Researcher: The target is the molybdopterin synthase sulfur carrier subunit: MKIYARFFALYRERVGQTMVEMDLPEDATVADLVDDVLKRWPDFSPEPSKIVTAANKEYVKHTHVLEDGDEVAFIPPVSGGA

The starting antibody Fv, with chains H: and L: each numbered sequentially, is: VH: QVQLQESGPGLVKPSETLSLTCTVSGFTEGSYEVHWVRQAPGKGLEWLGVIVGRRSTEYNTPFTSRLTISVDTSKNQFSLKLSSVTAADTAVYYCARFGKLALEHWGQGTLVTVSS VL: EIVLTQSPDFQSVTPKEKVTITCRASQSVGKFLHWYQQKPDQSPKLLIKHASTLESGIPSRFSGSGSGTDFTLTINSLEAEDAATYYCQQDQVLPWTFGQGTKLEIK

Co-folded model of the target and the binder:
């Protein structure tokens, strides 16, 4: 199953790209995607469970089940204490 | 769907700030990703920057000191401000929404002329 | 920054001919390469995304191929309304960049 991970700001700087194609098992969740990102980039986030994610432009929890071709954006923290 | 429309003054004096608004209609709840692209007359397309969500921005390198992209979610309005403009900033300015893995939705564009 | 170089810059073409436009990236962009059509006084219109995926509502005479550094847009029986400028664009790395454009004219 092909998933398109998108990265911005500090996440993009750590990954070096704005978009990465990831291969995941059928019925994988956003949590599975986050785990694979952390395996490839171990310093991606100190608190992986708190990473904000959006699937196909809708904010989703890490329990969200992915479909082939889904876009998952990794939304950086809001600056200034939000 | 989603429709975008740019608005702002068509004429800006050198050294002043160019200020544009992109109004998005057909809004659905979720994250937005809006890009700004410009095209000087008779020239190609130049990517300026992006805003994702409310405050996550990235700017093209030549513009990092002069460009601000922001959003007012209560009005579904994205703003572009480019300070200290010169004649080289004369262009058609587009806003575009990143959709299904590409820039799918573009505004009509607005011409901004920088002239004394 | 990734430079995208299109070829040709300009082509005068006869209707019903096959047209091929190339885009070469200065370093690999994988499949993160898109094609846009821009008619005079209009905004760009997405044709092809991810090298080869045809956007909804785009005629099937348009196709795309390639990966890495070498990409091709093909119009398999040119129609008069296809007279436009065509741009490739990459979004794998910042800054996002466009090719310089290829202008197609009829006759």
């Amino acid at each position: 199953m092909k998933i398109y991970a998108r990265f911005f700001a500090l996440y993009r700087e750590r990954v070096g790209q704005t978009m990465v194609e990831m291969d995941l098992p059928e019925d994988a969740t956003v949590a599975d995607l986050v785990d694979d990102v952390l395996k490839r980039w171990p310093d991606f986030s100190p608190e992986p469970s708190k990473i904000v994610t959006a699937a196909n432009k809708e904010y989703v929890k890490h329990t969200h089940v992915l479909e082939d071709g889904d876009e998952v954006a990794f939304i950086p923290p809001v600056s200034g204490g939000a | 769907q989603v429709q975008l429309q740019e608005s702002g003054p068509g004429l800006v004096k050198p050294s002043e700030t160019l200020s544009l608004t992109c109004t998005v209609s057909g809004f659905t709840e979720g994250s937005y990703e809006v890009h700004w692209v410009r095209q000087a007359p008779g020239k190609g397309l130049e990517w300026l920057g992006v805003i994702v969500g409310r405050r996550s921005t990235e700017y093209n390198t030549p513009f990092t000191s002069r460009l601000t992209i922001s959003v007012d979610t209560s009005k579904n309005q994205f703003s572009l401000k480019l300070s200290s403009v010169t004649a080289a900033d004369t262009a058609v300015y587009y806003c575009a929404r990143f959709g299904k893995l590409a820039l799918e939705h573009w505004g009509q564009g607005t011409l901004v002329t920088v002239s004394s | 920054e990734i430079v995208l170089t299109q070829s040709p810059d300009f082509q005068s073409v006869t209707p019903k001919e096959k047209v091929t436009i190339t885009c070469r990236a200065s370093q690999s962009v994988g499949k993160f390469l898109h094609w846009y059509q821009q008619k005079p006084d209009q905004s760009p219109k997405l044709l092809i995304k991810h090298a080869s995926t045809l956007e909804s509502g785009i005629p099937s005479r348009f196709s795309g191929s390639g990966s890495g550094t070498d990409f091709t847009l093909t119009i398999n029986s040119l129609e008069a309304e296809d007279a436009a400028t065509y741009y490739c664009q990459q979004d794998q790395v910042l800054p996002w960049t466009f090719g310089q454009g290829t202008k197609l004219e009829i006759k």

Modeller: Every structure and every change in binding here comes from computation, not measurement.

Researcher: Tell me plainly whether L:glutamine 92 to serine helps or harms binding.

Modeller: It harms predicted binding, so the starting design stays. L:Gln92 hydrogen-bonds to target Thr18 through its backbone, which serine could also do. The variant has no reliable pose, leaving the loss unexplained.

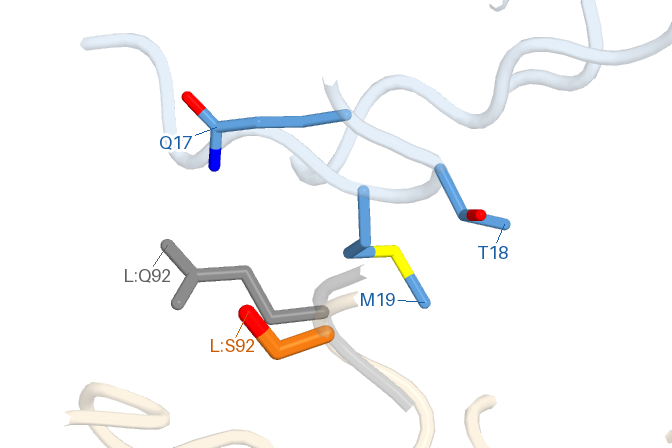
L:glutamine 92 to serine beside target Gln17, Thr18 and Met19, with the old side chain gray, the new one orange and target residues blue. Each close-up shows one of several predicted models, with close polar atoms joined by dashes; only those that persist from model to model count as bonds in the text.

Researcher: Is combining H:glutamate 33 to aspartate, H:valine 52 to lysine and L:leucine 94 to aspartate an upgrade or a downgrade?

Modeller: A predicted downgrade, with no dependable pose. H:Glu33 forms salt bridges with target Arg6 and Lys57, H:Val52 rests on target Phe8, and L:Leu94 meets target Arg12 and Thr18. Shortening the acid or charging either hydrophobic contact could be responsible.

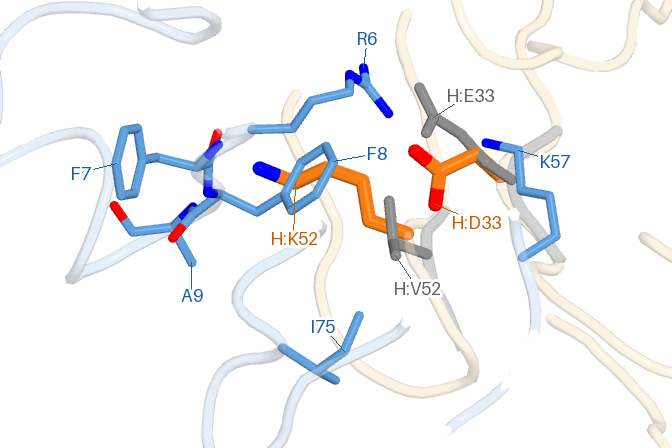
H:glutamate 33 to aspartate and H:valine 52 to lysine, overlaid on the earlier pose near target Arg6, Phe8 and Lys57.

Researcher: Is L:phenylalanine 32 to leucine likely to hurt the interaction?

Modeller: Yes, it is predicted to. L:Phe32 lies against target Tyr4 and Met19. Leucine may cover that patch less well than a flat ring, though its placement is uncertain.

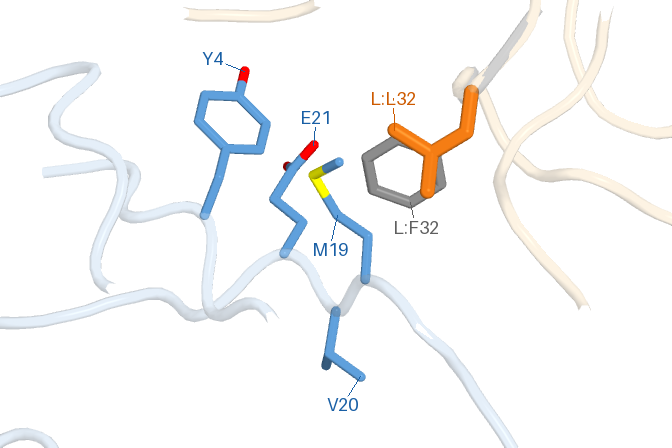
L:phenylalanine 32 to leucine, overlaid on the earlier pose near target Tyr4 and Met19.

Researcher: Assess whether L:aspartate 91 to isoleucine damages binding.

Modeller: It does; computed binding suffers. L:Asp91 bonds to target Thr18 through its backbone, and the variant cannot be placed reliably, so the contacts offer no clear cause.

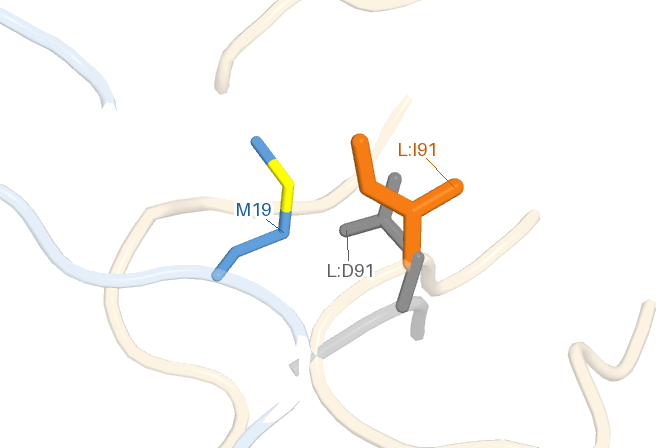
L:aspartate 91 to isoleucine beside target Met19.

Researcher: Is binding lower or higher after H:glutamate 33 to tryptophan?

Modeller: Lower, as modelled. No trustworthy pose emerges, but a neutral ring cannot replace the salt bridges to target Arg6 and Lys57. The acid seems useful despite the like charge of target Glu71 nearby.

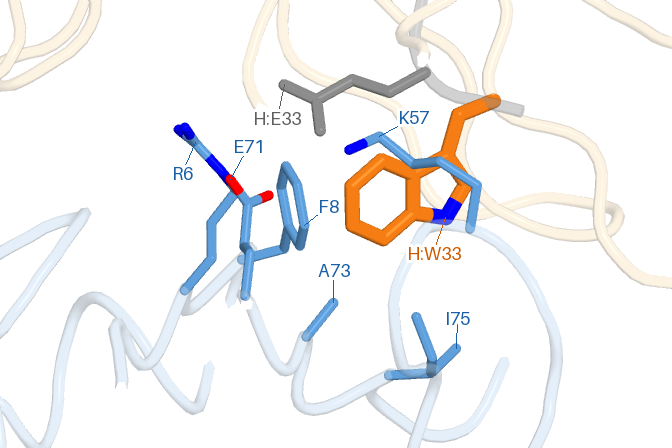
H:glutamate 33 to tryptophan among target Arg6, Phe8, Lys57 and Glu71.

Researcher: Is it correct that H:valine 52 to tryptophan, H:phenylalanine 98 to aspartate and H:glycine 99 to aspartate together outperform the best design so far?

Modeller: Incorrect; they are predicted to underperform, and the pose is unresolved. The H:Phe98 ring that lies on target Arg6 is removed, and bulk is added by target Phe8. H:Gly99 grazes target Lys57 and Glu71, and the latter might repel a new acid. These effects cannot be separated.

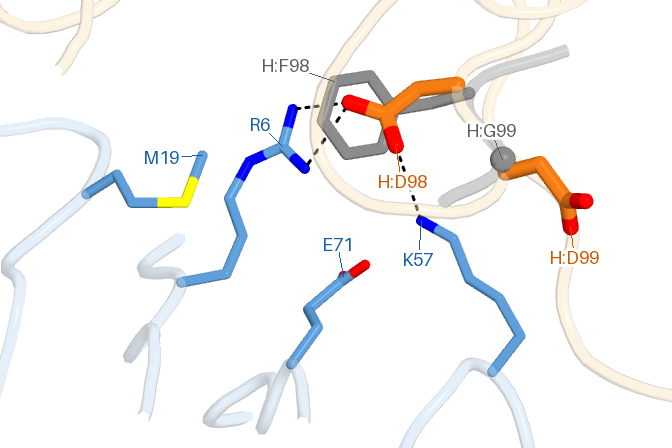
H:phenylalanine 98 to aspartate and H:glycine 99 to aspartate near target Arg6, Lys57 and Glu71.

Researcher: Do H:glycine 30 to alanine, H:valine 52 to isoleucine and H:serine 56 to lysine together help or harm?

Modeller: They harm modelled binding. Beforehand, H:Gly30 skims target Lys57 and Tyr59, H:Val52 meets target Phe8, and H:Ser56 sits against target Pro76. Without a credible new pose, the cause stays open.

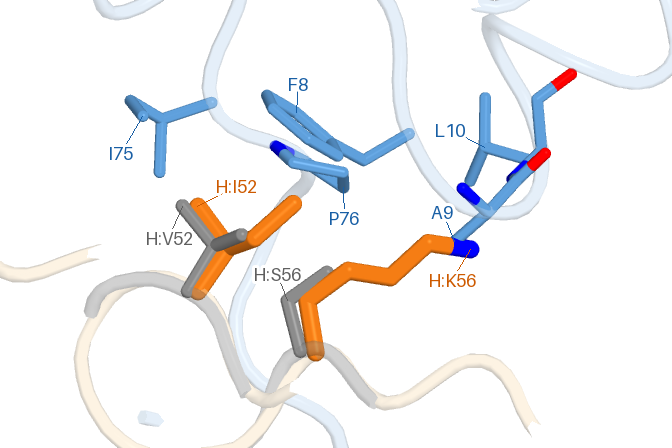
H:serine 56 to lysine and H:valine 52 to isoleucine, overlaid on the earlier pose near target Phe8 and Pro76.

Researcher: Is H:valine 52 to phenylalanine an upgrade or a downgrade?

Modeller: A large predicted upgrade, and it becomes the best design so far. Valine touches only target Phe8, while phenylalanine also reaches Pro76, probably filling this hydrophobic patch better. Elsewhere, H:Glu29 and H:Ser31 settle against target Lys57, and H:Gly30 gains a backbone hydrogen bond to it.

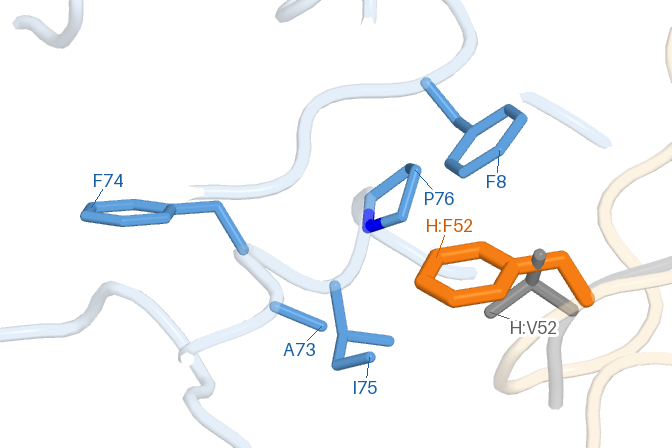
H:valine 52 to phenylalanine beside target Phe8, Ile75 and Pro76.

Researcher: With H:Phe52 carried forward, is adding H:glycine 53 to leucine, H:phenylalanine 98 to tryptophan and L:glutamine 92 to tyrosine likely to hurt?

Modeller: Yes, predicted binding falls sharply. Each gains contacts: H:Leu53 with target Tyr59 and Ile75, H:Trp98 with target Met19, Lys57 and Glu71, and L:Tyr92 through a hydrogen bond to target Gln17. But H:Glu29 and H:Gly30 lose their hold on target Lys57, and H:Ser31 leaves target Tyr59, which may outweigh the gains.

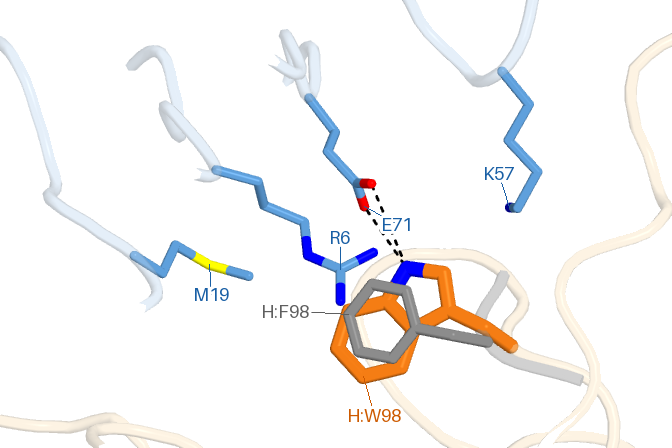
H:phenylalanine 98 to tryptophan among target Arg6, Met19, Lys57 and Glu71.

Researcher: Assess whether H:glutamate 29 to aspartate, H:arginine 54 to leucine and L:aspartate 91 to glutamate together damage binding.

Modeller: They do; computed binding suffers badly. H:Arg54 lies along target Val52, Ile75 and Val78 and bonds to the Pro76 backbone, whereas leucine keeps only Val78. The shorter H:Asp29 hardly reaches target Lys57. A backbone bond from L:Glu91 to target Thr18 apparently cannot compensate.

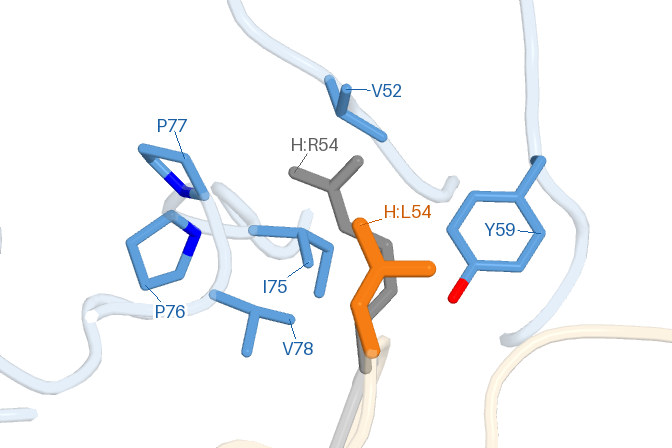
H:arginine 54 to leucine near target Val52, Ile75, Pro76 and Val78.

Researcher: Is binding lower or higher after H:glycine 30 to arginine, H:serine 31 to tyrosine and L:phenylalanine 32 to tyrosine?

Modeller: Much lower, by prediction. H:Tyr31 adds contact with target Ala54 and Ile75, but both heavy-chain positions lose their backbone bonds to target Lys57. L:Tyr32 keeps target Met19 and loses Tyr4. Either loss could matter.

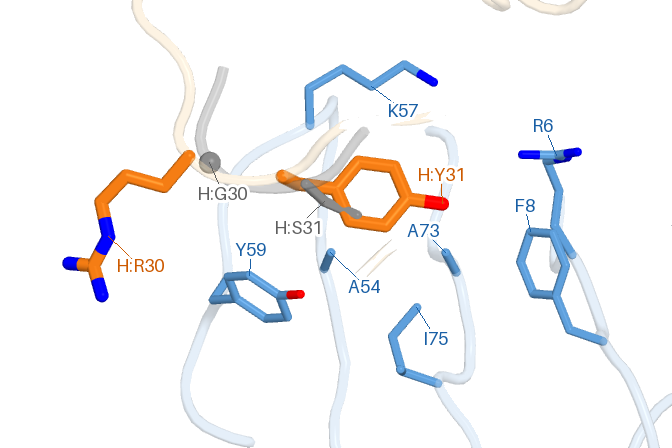
H:serine 31 to tyrosine and H:glycine 30 to arginine near target Ala54, Lys57, Tyr59 and Ile75.

Researcher: Is it correct that H:serine 56 to glycine outperforms the best design so far?

Modeller: Incorrect; it is expected to bind far worse, and its pose is uncertain. H:Ser56 now only brushes target Pro76, too little to explain the drop. Glycine might make the loop too flexible.

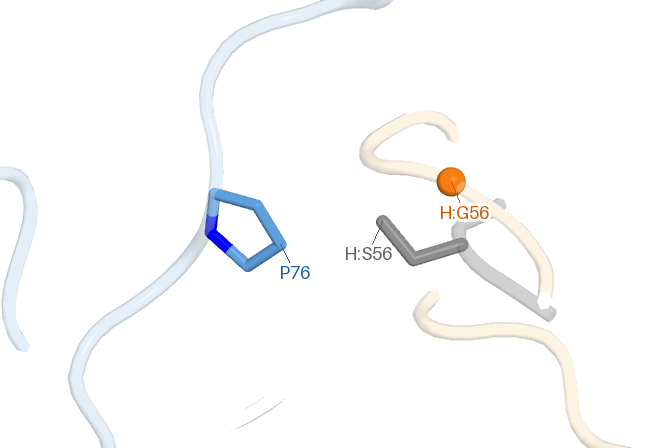
H:serine 56 to glycine beside target Pro76.

Researcher: Tell me whether H:phenylalanine 52 to tryptophan, H:arginine 54 to phenylalanine and L:aspartate 91 to leucine together help or harm.

Modeller: They greatly harm predicted binding. H:Trp52 keeps target Phe8 and Pro76 and adds Ile75, and the L:Leu91 backbone bonds to target Thr18. However, H:Phe54 trades all of arginine's contacts for target Tyr59. That is a plausible cost, though this round does not isolate it.

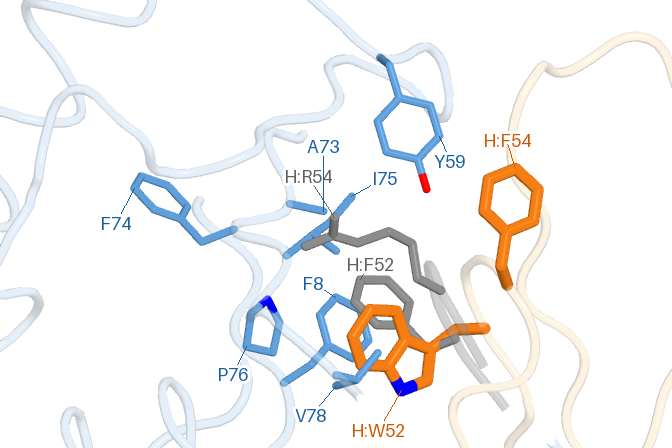
H:arginine 54 to phenylalanine and H:phenylalanine 52 to tryptophan near target Phe8, Tyr59, Ile75 and Pro76.

Researcher: Is H:serine 31 to phenylalanine an upgrade or a downgrade?

Modeller: Neither; it is a predicted sideways move and is not kept. H:Phe31 preserves serine's contacts with target Lys57 and Tyr59 and adds Phe8, Ala54, Ala73 and Ile75. Meanwhile H:Phe52 loses target Pro76 and H:Arg54 loses target Val52, perhaps cancelling the gain.

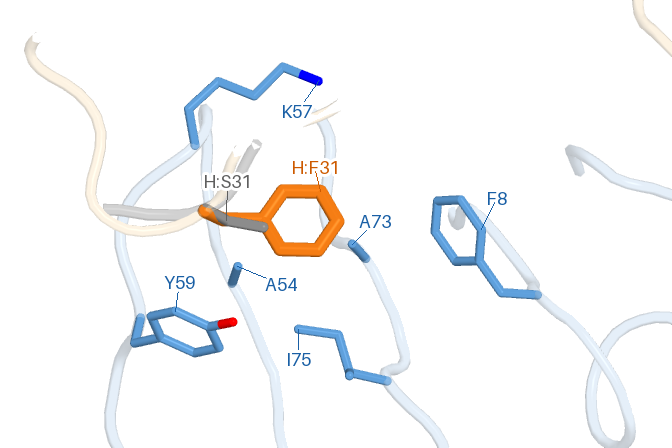
H:serine 31 to phenylalanine among target Phe8, Ala54, Tyr59, Ala73 and Ile75.

Researcher: Is H:serine 31 to aspartate likely to hurt?

Modeller: Yes, severely, in the prediction. Aspartate keeps the backbone bond to target Lys57 but no longer nestles against Lys57 or Tyr59. H:Glu29 and H:Gly30 also lose contacts with that lysine, and H:Arg54 loses its bond to target Pro76. A charge probably suits this largely nonpolar pocket poorly.

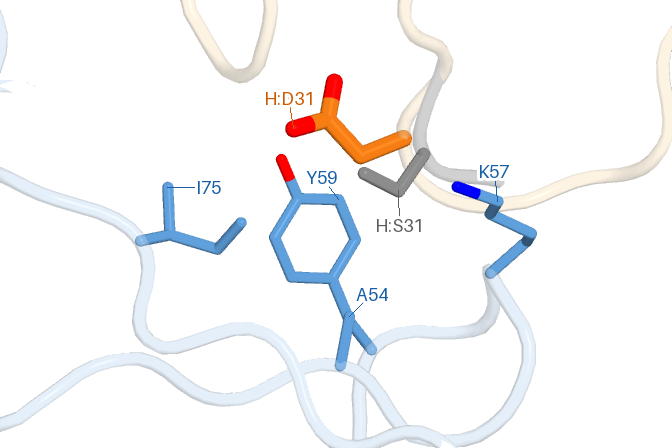
H:serine 31 to aspartate near target Ala54, Lys57, Tyr59 and Ile75.

Researcher: Assess whether H:serine 56 to threonine, H:leucine 101 to isoleucine and L:phenylalanine 32 to arginine together damage binding.

Modeller: They do; modelled binding suffers heavily, with no convincing pose. H:Ser56 has little contact to lose, but H:Leu101 and L:Phe32 both cover target Tyr4 and Met19. Altered branching or a new charge could spoil that hydrophobic fit.

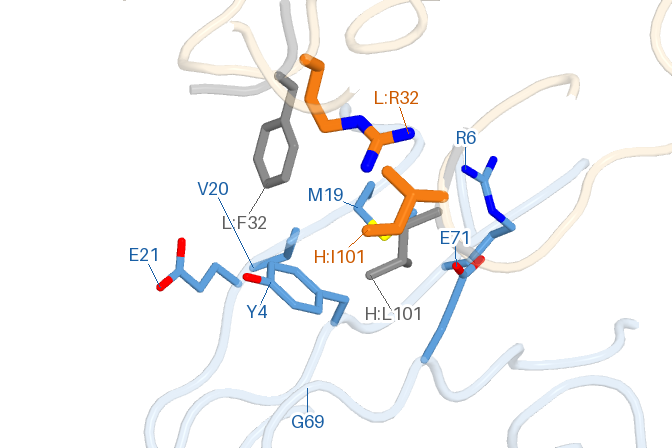
L:phenylalanine 32 to arginine and H:leucine 101 to isoleucine near target Tyr4, Met19 and Glu71.

Researcher: Is binding lower or higher after H:glutamate 29 to glycine, H:serine 31 to phenylalanine and L:leucine 94 to tryptophan?

Modeller: Far lower, as computed. H:Gly29 lets go of target Lys57, and H:Gly30 loses its backbone bond there. L:Trp94 meets target Arg12 and Thr18 just as leucine does. Since H:Phe31 makes the same contacts as when it is neutral alone, suspicion falls on the other mutations.

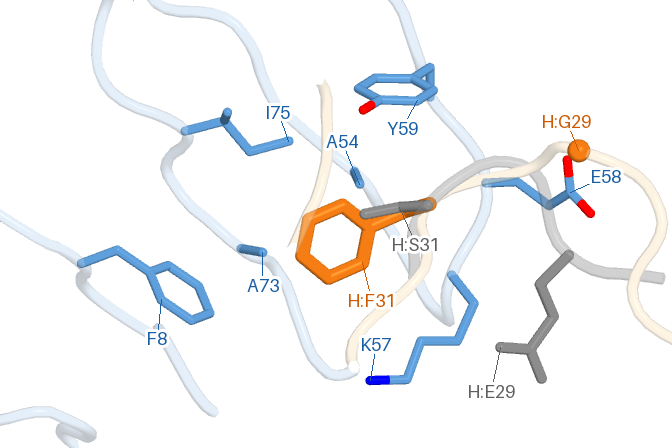
H:serine 31 to phenylalanine and H:glutamate 29 to glycine near target Phe8, Lys57, Glu58 and Tyr59.

Researcher: Is it correct that H:glycine 30 to serine, H:serine 31 to phenylalanine and H:glycine 99 to tryptophan together outperform the best design so far?

Modeller: Correct; predicted binding improves, and all three are kept. H:Ser30 retains the backbone bond to target Lys57 and hydrogen-bonds to target Glu58 and the Tyr59 backbone. H:Phe31 fills its pocket, and H:Trp99 leans on target Lys57, which glycine scarcely reaches. H:Phe52 and H:Arg54 lose contacts with target Pro76. As H:Phe31 alone is neutral, the gain likely needs at least one of its companions.

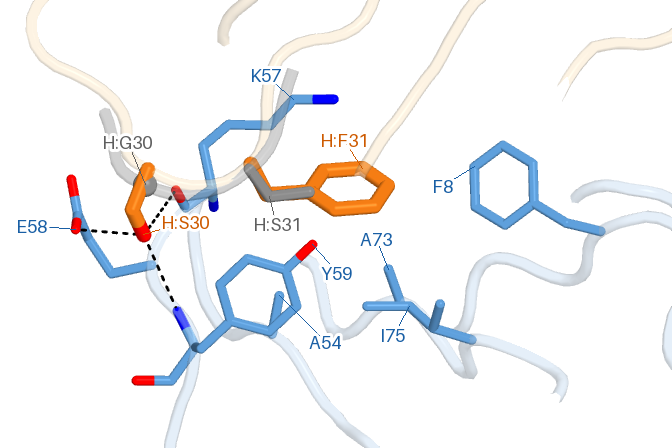
H:serine 31 to phenylalanine and H:glycine 30 to serine near target Phe8, Lys57, Glu58 and Tyr59.

Researcher: Which design is best overall?

Modeller: The one carrying H:Ser30, H:Phe31, H:Phe52 and H:Trp99, which has a confidently modelled interface and is predicted to bind far better than the start: VH: QVQLQESGPGLVKPSETLSLTCTVSGFTESFYEVHWVRQAPGKGLEWLGVIFGRRSTEYNTPFTSRLTISVDTSKNQFSLKLSSVTAADTAVYYCARFWKLALEHWGQGTLVTVSS VL: EIVLTQSPDFQSVTPKEKVTITCRASQSVGKFLHWYQQKPDQSPKLLIKHASTLESGIPSRFSGSGSGTDFTLTINSLEAEDAATYYCQQDQVLPWTFGQGTKLEIK

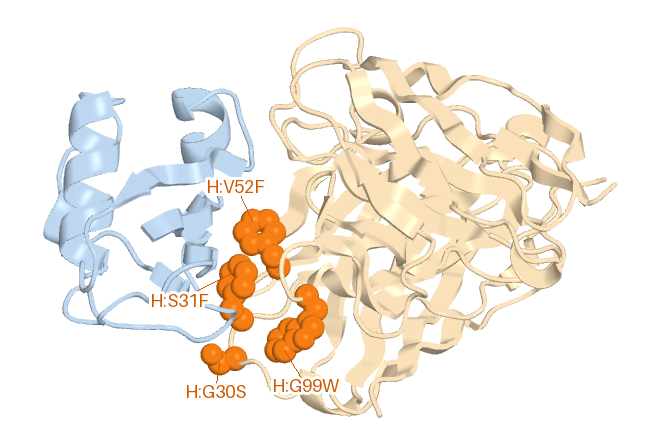
The whole final complex, with the target pale blue, the binder pale orange and side chains that differ from the start as orange spheres.

Researcher: What does this target want from a binder?

Modeller: The predictions most clearly favor phenylalanine at H:52, against target Phe8. They also favor glutamate at H:33, pairing with target Arg6 and Lys57, and a loop from H:29 to H:31 that holds that lysine through packing and backbone bonds. A small hydrogen-bonding serine at H:30 and aromatics at H:31 and H:99 are favored as a set. Target Tyr4 and Met19 appear to want hydrophobic cover from L:Phe32 and H:Leu101. H:Phe98 on target Arg6, the L:Gln92 backbone on target Thr18 and the untested salt bridge from H:Glu58 to target Arg12 also persist.

The predictions disfavor aspartate at H:31, glycine at H:56, isoleucine at L:91 and serine at L:92. Less certainly, because the evidence comes from combined mutations, they argue against shortening H:Glu29, making H:Arg54 hydrophobic, or adding bulk that costs the backbone bonds to target Lys57.